Q: The target is a ThiS family protein from Clostridia, possibly a single domain of it, and the binder is an antibody Fv.

Target sequence: MNITVQLYPPLKFPDGAEYHQLEVKEGLSIGDLLKRLEAEGAFGDYSYQAVFAMVENDVAINDYILKAGQTVKILLRPAGG

Starting design: VH: EVQLVESGGGLVQPKGSLKLSCAASGFTFSDFPMNWVRQAPGKGLEWVARIVNDGDSYVTYYADSVKDRFTISRDDSQSMLYLQMNNLKTEDTAMYYCVRGRKGYWGQGTSVTVSS VL: DIQMTQSPASLSASVGETVTITCRASGNIKGYLAWFQQKQGKSPQLLVYNAKTLKDGVPSRFSGSGSGTQYSLKINSLQPEDFGSYYCQHSGGYPWTFGGGTKLEIK

Computed backbone of the complex, before any changes:
């Protein structure tokens, strides 16, 4: 299935794009997606614990199961933590 | 400023053990995956291991060349990274670097020599 | 695993010349490529990350380019302090893999 990942500043993809389309397996969780993106370097030096995800304008917990065609918005957690 | 300072290197016999340390400062250590990278004398660079704080535990990754012999660990309360090296081989002879991420934060290295 | 093939292995050039070092990846690395300089007896120092982004404090005579599987580091107007070894690194997954290095010697 295909999903869209959107990174909010200061996060960015190396090519400067705001959005990337990803092909993922059905049943992929937000937690699994964040681990994959961190391993690829999408979060720069930060671990996946330093970011949070939103789907359909709600904060998505790590156990949330993604659906085809969804956009996942990823933001760096506020400083201080 | 970000600082990474390695220690614990030295001369060791084959099949011996060493534990390397890296003292980190200037950043929130627990927010960052940490790595070890090594360089054999006159050779290129080789990634060795990675550790990530997963909130409840730690997730670790190893190069095949060191798997089951090396153990990466961290103490986030002390801002310390460790590499326990067991069953050492002559091919483990290298400068070992503590590395934070992909944006150029490397320590000065600590030298490990495995020789009879 | 992604393998990085770096060329040339060694290079001699004069001060003021422009040189180019290349890296080829065995698969698409999506711009997750870094360039390092290493002086003899020192740790590697980052020059470029994300293929094209110059690290703060690195002189503008250094530039990175490329996409997909082909990447280059260009050094314009070579200075005496630029000699040393250069490495590319794929960092877009694990293991991190490095090119074999380029030793840059000044004539």
């Amino acid at each position: 299935m295909n999903i869209t990942v959107q990174l909010y500043p200061p996060l960015k993809f190396p090519d400067g794009a705001e959005y990337h389309q990803l092909e993922v397996k059905e049943g992929l969780s937000i937690g699994d997606l964040l681990k994959r993106l961190e391993a690829e370097g999408a979060f720069g030096d930060y671990s996946y614990q330093a970011v949070f995800a939103m789907v359909e304008n709600d904060v998505a917990i790590n156990d949330y199961i993604l659906k085809a065609g969804q956009t996942v918005k990823i933001l760096l957690r506020p400083a201080g933590g | 400023e970000v600082q990474l300072v390695e220690s614990g290197g030295g001369l060791v016999q084959p099949k011996g053990s060493l534990k390397l340390s890296c003292a980190a400062s200037g950043f929130t250590f627990s927010d960052f995956p940490m790595n070890w990278v090594r360089q054999a004398p006159g050779k290129g660079l080789e990634w060795v291991a990675r550790i990530v704080n997963d909130g409840d535990s730690y997730v670790t990754y190893y190069a095949d060349s060191v798997k089951d012999r090396f153990t990466i660990s961290r103490d986030d309360s002390q801002s310390m990274l460790y590499l326990q090296m067991n069953n050492l081989k002559t091919e483990d002879t290298a400068m070992y670097y503590c590395v934070r991420g992909r944006k150029g934060y490397w320590g000065q290295g600590t030298s490990v020599t495995v020789s009879s | 695993d992604i393998q990085m093939t770096q060329s040339p292995a060694s290079l001699s050039a004069s001060v003021g010349e422009t040189v180019t070092i290349t890296c080829r990846a065995s698969g698409n690395i999506k711009g997750y490529l870094a360039w390092f300089q290493q002086k003899q007896g020192k740790s590697p120092q980052l020059l470029v990350y994300n293929a094209k982004t110059l690290k703060d404090g690195v002189p503008s005579r250094f530039s990175g380019s490329g996409s997909g599987t082909q990447y280059s580091l260009k050094i314009n107007s070579l200075q005496p302090e630029d000699f040393g070894s250069y490495y590319c690194q794929h960092s877009g997954g694990y293991p991190w893999t490095f090119g074999g290095g380029t030793k840059l010697e000044i004539k």

Where is the site?

A: It centers on the helices and loop from Lys35 to Ala50, with the loop around Pro14 alongside. H: and L: mark the binder's heavy and light chains, each numbered sequentially; unprefixed residues are the target's. All structures and binding effects here are computed, with no experimental test.

Q: One design changes H:valine 52 to isoleucine, H:aspartate 54 to serine, H:arginine 102 to serine and L:serine 91 to lysine. H:Val52 and H:Asp54 contact Tyr48, H:Asp54 also pairs with Lys35, H:Arg102 hydrogen-bonds to Ala39 and Asp45, and L:Ser91 grazes Ala39. How would the interaction change?

A: It is predicted to weaken, with no reliable pose. Shortening two charged side chains may cost polar contacts, but the edits' effects can't be separated.

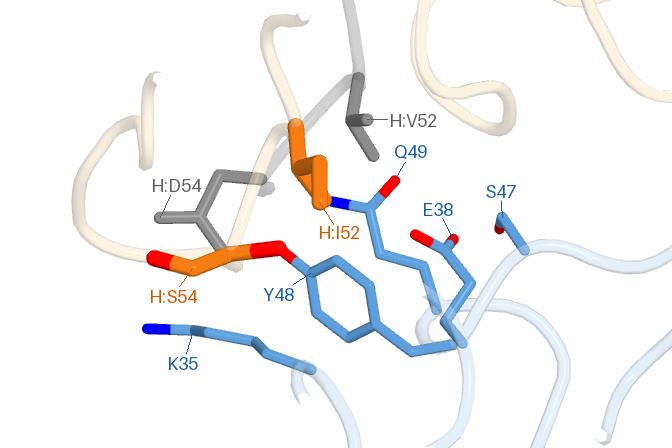
H:Ser54 and H:Ile52 near Lys35 and Tyr48, with old side chains gray, new ones orange and target residues blue. In every panel, a dashed line is a polar contact in that particular model; the text goes by what most predictions agree on, which may be fewer bonds.

Q: Next come H:phenylalanine 32 to tryptophan, H:arginine 102 to glutamine, H:tyrosine 105 to glycine and L:tyrosine 32 to glutamate. H:Phe32 lies against Asp45 and Tyr46, H:Arg102 bonds to Ala39 and Asp45, H:Tyr105 brushes Asp45, and L:Tyr32 covers Pro14, Glu40 and Gly41. Is binding up, down or flat?

A: Down, by prediction, and the placement is uncertain. Trading a ring for an acid beside Glu40 is one possible cause.

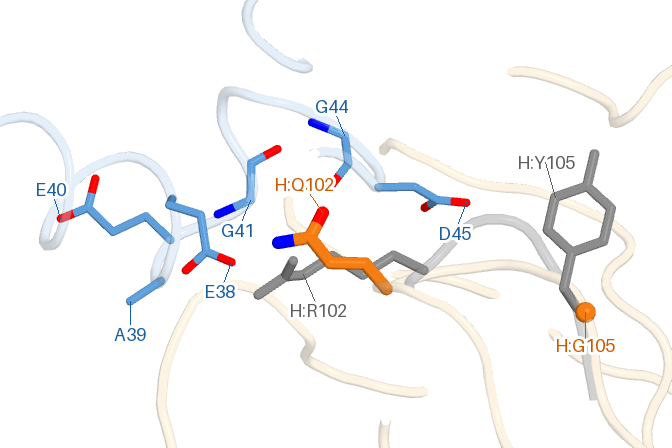
H:Gln102 and H:Gly105 overlaid on the earlier pose, near Ala39 and Asp45.

Q: Take H:aspartate 31 to serine, H:phenylalanine 32 to proline, H:aspartate 54 to glutamate and L:tyrosine 94 to leucine. The originals touch Ser47, Asp45 and Tyr46, Lys35 and Tyr48, and Ala39, respectively. Better or worse binder?

A: A worse one is predicted, without a dependable structure. Proline might distort the backbone that bonds to Ser47, though any of the edits could contribute.

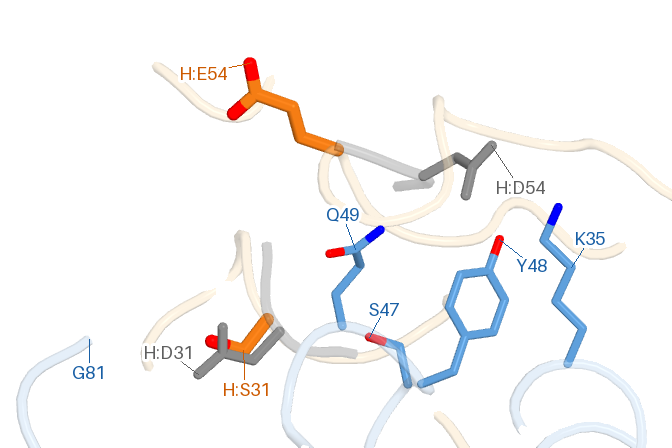
H:Glu54 and H:Ser31 overlaid on the earlier pose, near Lys35, Ser47 and Tyr48.

Q: Consider H:aspartate 31 to histidine, H:glycine 101 to histidine, L:lysine 30 to glutamine and L:asparagine 50 to valine. H:Asp31 bonds to Ser47, H:Gly101 skims Asp45, L:Lys30 skims Pro14, and L:Asn50 rests on Pro14. Does complementarity improve?

A: No, predicted binding worsens, and no clear pose emerges. Histidine may crowd the space glycine leaves near Asp45, but that edit isn't isolated.

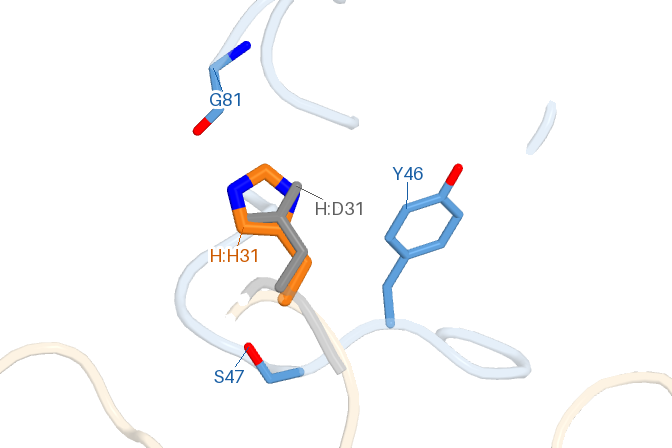
H:His31 overlaid on the earlier pose, near Tyr46 and Ser47.

Q: H:Phe32 lies against Asp45 and Tyr46. Does H:phenylalanine 32 to glutamine alone improve binding, or is it a liability?

A: It's a predicted liability, leaving the pose unsettled. A flexible amide probably can't replace the ring's broad packing surface.

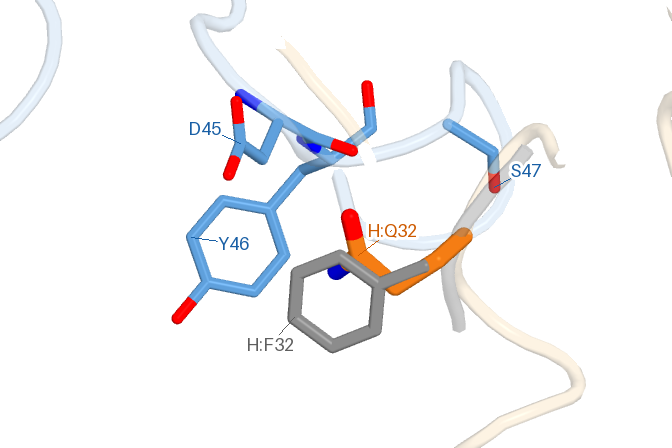
H:Gln32 overlaid on the earlier pose, near Asp45 and Tyr46.

Q: Now combine H:phenylalanine 32 to tyrosine, L:glycine 31 to serine, L:threonine 53 to tyrosine and L:glycine 93 to isoleucine. H:Phe32 meets Asp45 and Tyr46, L:Gly31 grazes Pro14, L:Thr53 has no stable contact, and L:Gly93 bonds backbone to backbone with Ala39. What happens to the interaction?

A: It is expected to weaken, with no trustworthy pose. Glycines permit tight turns, so replacing two could reshape the light-chain loops.

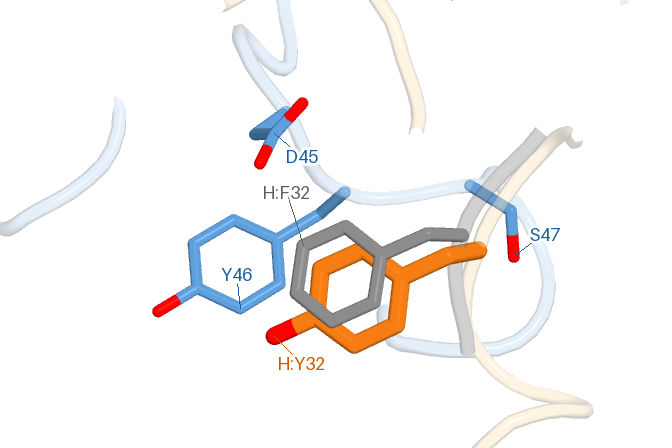
The H:Phe32 to tyrosine edit beside Asp45, Tyr46 and Ser47.

Q: H:Ser30 makes no lasting target contact. With H:serine 30 to phenylalanine, is binding up, down or flat?

A: Up, in the prediction, so this becomes the working design. H:Phe30 makes no lasting contact either, though H:Arg100 now packs against Asp45, its salt-bridge partner. The effect may be indirect; the contacts don't really explain it.

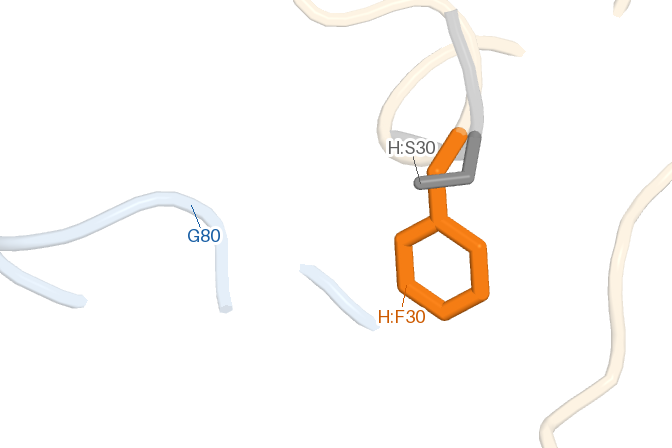
The H:Ser30 to phenylalanine edit, with Gly80.

Q: On that working design, H:phenylalanine 32 to tyrosine alters the ring against Asp45 and Tyr46. Better or worse binder?

A: Neither; predicted binding stays comparable, and the edit isn't kept. Tyrosine holds both contacts, while H:Arg100 loses its packing and L:Lys30 loses a like-charge approach to Arg36. Given glutamine's result, the ring seems to be what matters.

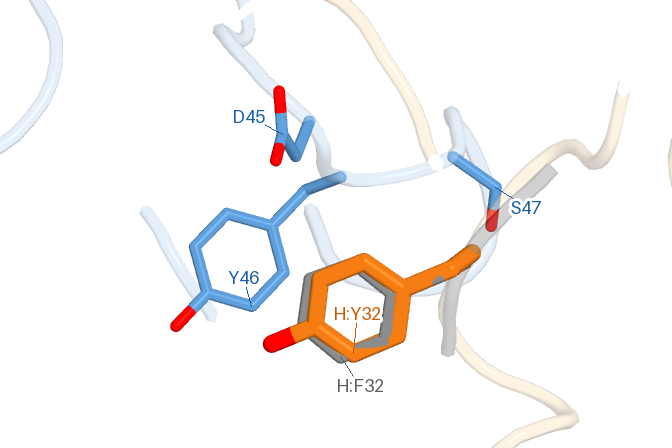
H:Tyr32 beside Asp45, Tyr46 and Ser47.

Q: In the working design, H:Asp54 hydrogen-bonds to Tyr48 and packs against it. Does H:aspartate 54 to glutamine improve the fit?

A: No, predicted binding worsens sharply, and no reliable pose remains. Glutamine is longer and uncharged, so it may fit Tyr48 poorly and forfeit attraction to nearby Lys35.

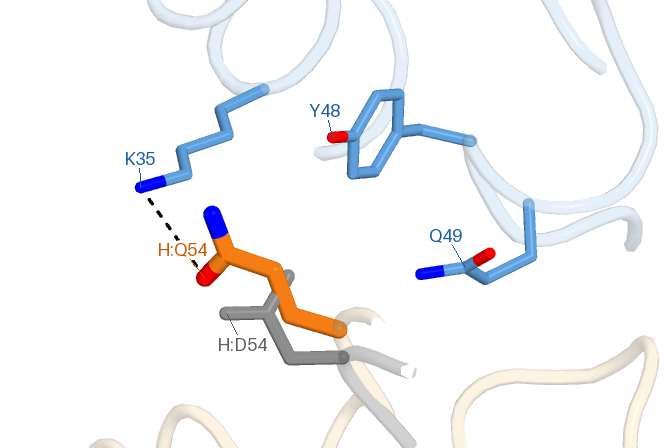
H:Gln54 near Lys35, Tyr48 and Gln49.

Q: Another design has H:proline 33 to alanine, H:glycine 55 to asparagine, L:lysine 30 to aspartate and L:glycine 92 to proline. H:Pro33 sits on Tyr46 and Ser47, H:Gly55 brushes Gln49, L:Lys30 lies near Arg36, and L:Gly92 brushes Ala39 and Glu40. Improvement or liability?

A: A large predicted liability, with the placement unresolved. Altering prolines and glycines in three loops may disturb their shapes, outweighing any relief of charge repulsion.

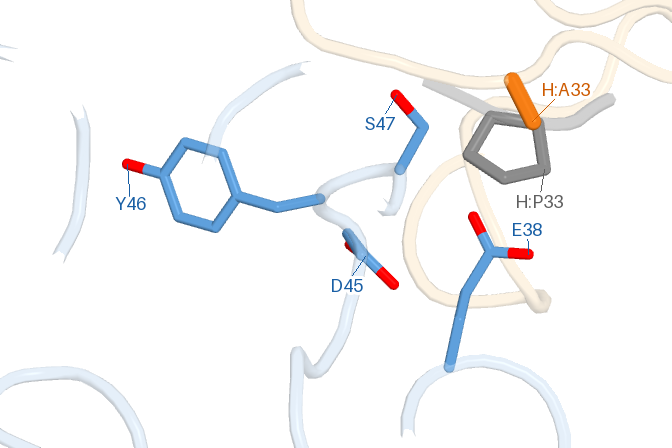
H:Ala33 near Tyr46 and Ser47.

Q: Take H:proline 33 to leucine, H:arginine 100 to aspartate, H:arginine 102 to threonine and L:tyrosine 94 to serine. H:Pro33 meets Tyr46 and Ser47, both arginines engage Asp45, and H:Arg102 and L:Tyr94 touch Ala39. How would the interaction respond?

A: It is predicted to weaken greatly, with no credible pose. Removing two positive charges and adding an acid plausibly repels this acidic stretch, although no single edit can be blamed.

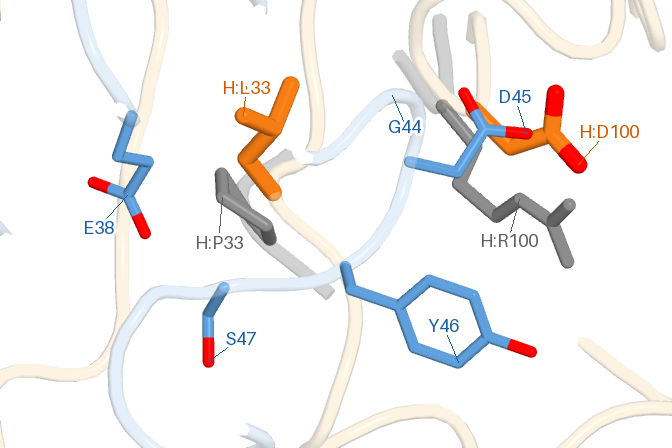
H:Leu33 and H:Asp100 near Asp45, Tyr46 and Ser47.

Q: H:Val52 rests against Tyr48. With H:valine 52 to isoleucine alone, is binding up, down or flat?

A: Flat, as modeled, so the working design stands. Isoleucine also rests against Tyr48, which apparently accepts either branched hydrophobic side chain.

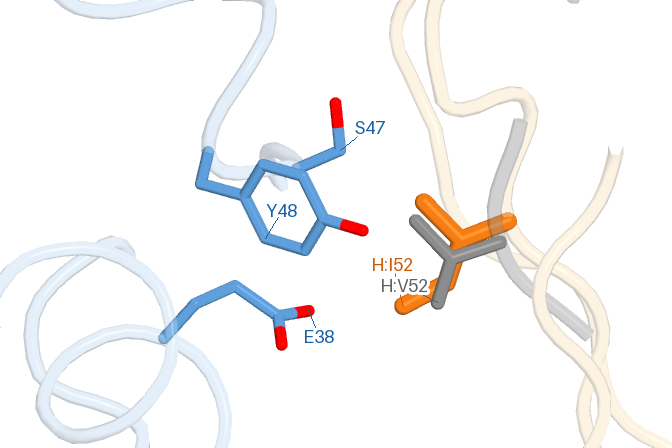
H:Ile52 near Glu38, Ser47 and Tyr48.

Q: H:proline 33 to lysine replaces the ring on Tyr46 and Ser47. Better or worse binder?

A: Worse, by prediction, despite several new contacts. Lysine forms a salt bridge with Glu38 and backbone bonds to Glu38, Gly44 and Asp45. But proline's packing disappears, as does H:Arg50's bridge to Glu38. Lysine may simply displace an existing partner while giving up a snug fit.

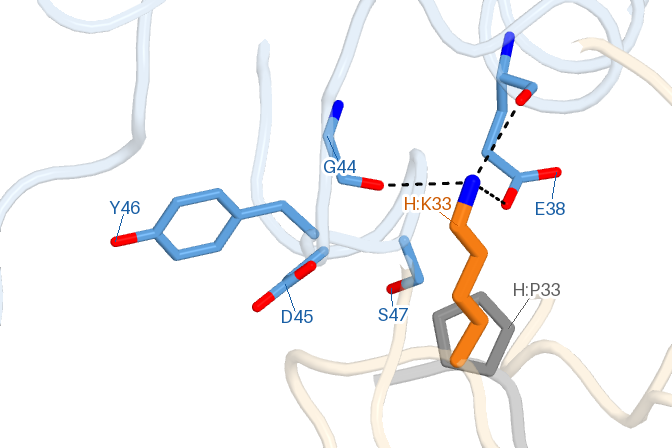
H:Lys33 among Glu38, Gly44, Asp45 and Tyr46.

Q: L:Tyr94 leans on Ala39. Does L:tyrosine 94 to isoleucine improve complementarity?

A: No, predicted binding is about unchanged, and the edit is left out. Isoleucine only grazes Ala39, and H:Arg100 loses its packing on Asp45, suggesting neither contact is critical.

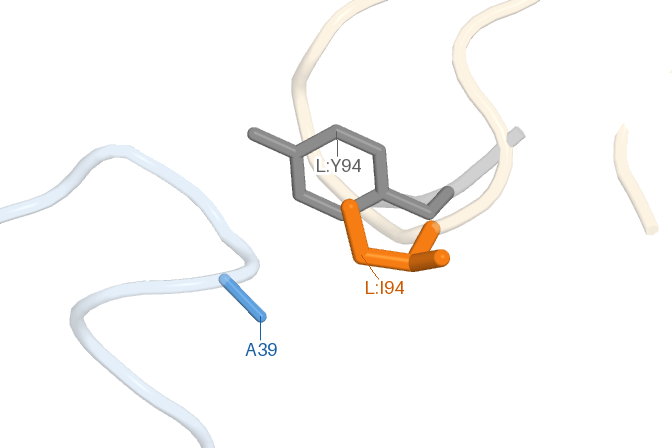
L:Ile94 near Ala39.

Q: H:Lys103 packs against Asp45 and bonds to it through the backbone. Is H:lysine 103 to aspartate an improvement or a liability?

A: A predicted liability, with no settled pose. A carboxylate beside Asp45 probably repels it, and the shorter side chain offers less packing.

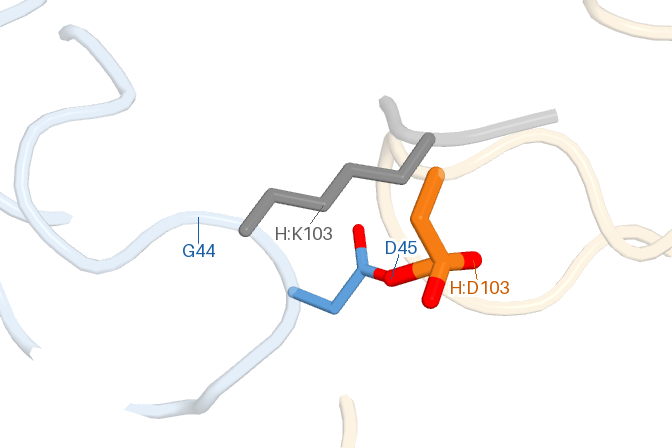
H:Asp103 near Gly44 and Asp45.

Q: Now combine H:phenylalanine 32 to tyrosine, H:valine 52 to isoleucine, H:lysine 103 to tyrosine and L:tyrosine 94 to leucine. The originals touch Asp45 and Tyr46, Tyr48, Asp45, and Ala39, respectively. How would the interaction change?

A: It is predicted to strengthen, and all four edits enter the working design. The heavy-chain positions keep their contacts, while L:Leu94 leaves Ala39. H:Phe30 reaches Gln49, H:Arg102 trades its Ala39 bond for a backbone bond and salt bridge with Glu38, and H:Arg100 releases Asp45. The first two edits were neutral alone, so the gain may come from the others or the combination. Evidently H:103 need not be positive.

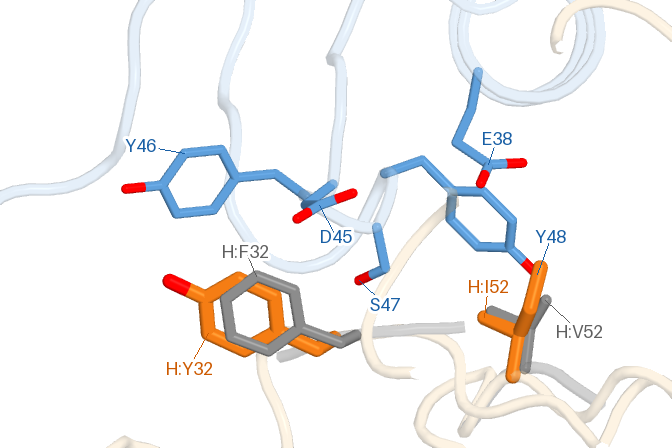
H:Tyr32 and H:Ile52 near Asp45, Tyr46 and Tyr48.

Q: From there, take H:phenylalanine 30 to threonine, H:aspartate 54 to serine, H:tyrosine 103 to lysine and L:lysine 52 to leucine. H:Phe30 touches Gln49, H:Asp54 engages Lys35, Tyr48 and Gln49, H:Tyr103 meets Asp45, and L:Lys52 has no regular partner. Up, down or flat?

A: Far down in the prediction, with no dependable pose. Losing H:Asp54 is a plausible cause, given the glutamine result, but two contacting rings go too.

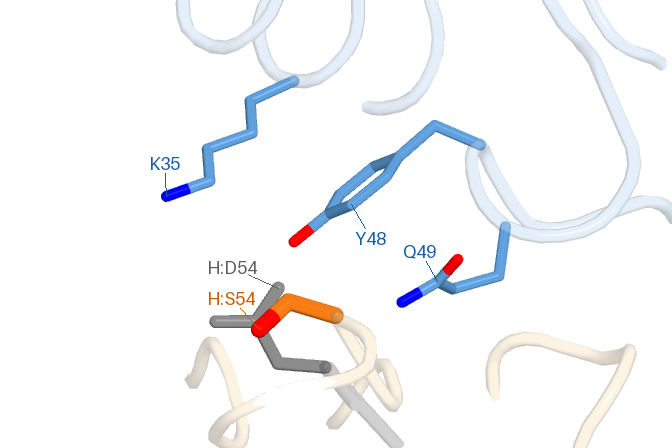
H:Ser54 near Lys35, Tyr48 and Gln49.

Q: L:Trp96 has no sustained target contact. Does L:tryptophan 96 to leucine make a better or worse binder?

A: A better one is predicted, and the edit is kept. Leucine stays off the target too, but H:Tyr103 gains packing on Gly44, and H:Arg102 swaps a backbone bond with Gly44 for one with Ala39. A smaller residue may let the neighboring heavy-chain loop settle differently.

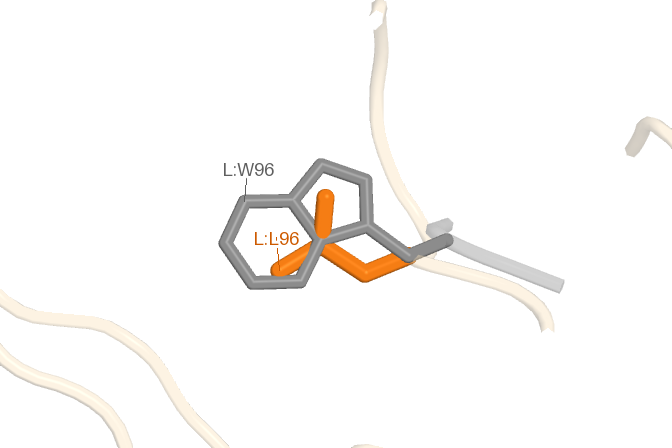
The L:Trp96 to leucine edit, with no target residue close enough to show.

Q: Which design is best overall?

A: That one, carrying H:Phe30, H:Tyr32, H:Ile52, H:Tyr103, L:Leu94 and L:Leu96. Its predicted binding is far better than the start's, with moderate confidence in the interface.

Final design: VH: EVQLVESGGGLVQPKGSLKLSCAASGFTFFDYPMNWVRQAPGKGLEWVARIINDGDSYVTYYADSVKDRFTISRDDSQSMLYLQMNNLKTEDTAMYYCVRGRYGYWGQGTSVTVSS VL: DIQMTQSPASLSASVGETVTITCRASGNIKGYLAWFQQKQGKSPQLLVYNAKTLKDGVPSRFSGSGSGTQYSLKINSLQPEDFGSYYCQHSGGLPLTFGGGTKLEIK

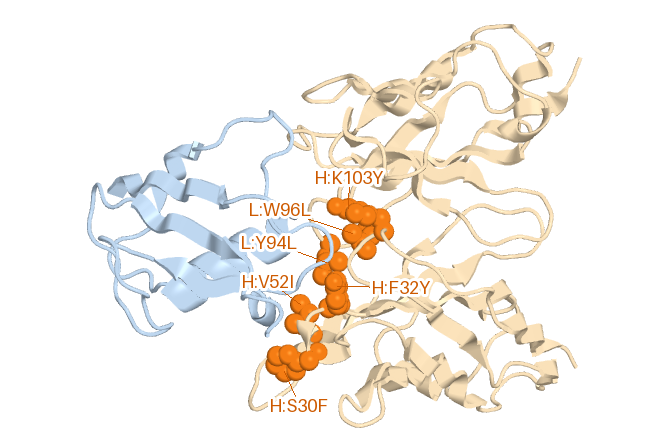
The final complex, with the target pale blue, the binder pale orange and changed side chains as orange spheres.

Q: What does this target want from a binder?

A: The predictions favor an aromatic ring at H:32 against Asp45 and Tyr46, proline at H:33, and valine or isoleucine at H:52 against Tyr48. They favor aspartate at H:54 for Lys35 and Tyr48, and a side chain at H:103 that packs on Asp45, such as tyrosine or lysine. Phenylalanine at H:30 and leucine at L:96 appear helpful, perhaps indirectly.

The best model also has H:Arg50 and H:Arg102 pairing with Glu38, H:Asp31 engaging Ser47 and Arg77, and L:Tyr32 and L:Asn50 covering Pro14, though none is varied alone. The predictions discourage an acid at H:103, glutamine at H:32 or H:54, lysine at H:33 and, more tentatively, replacing loop glycines.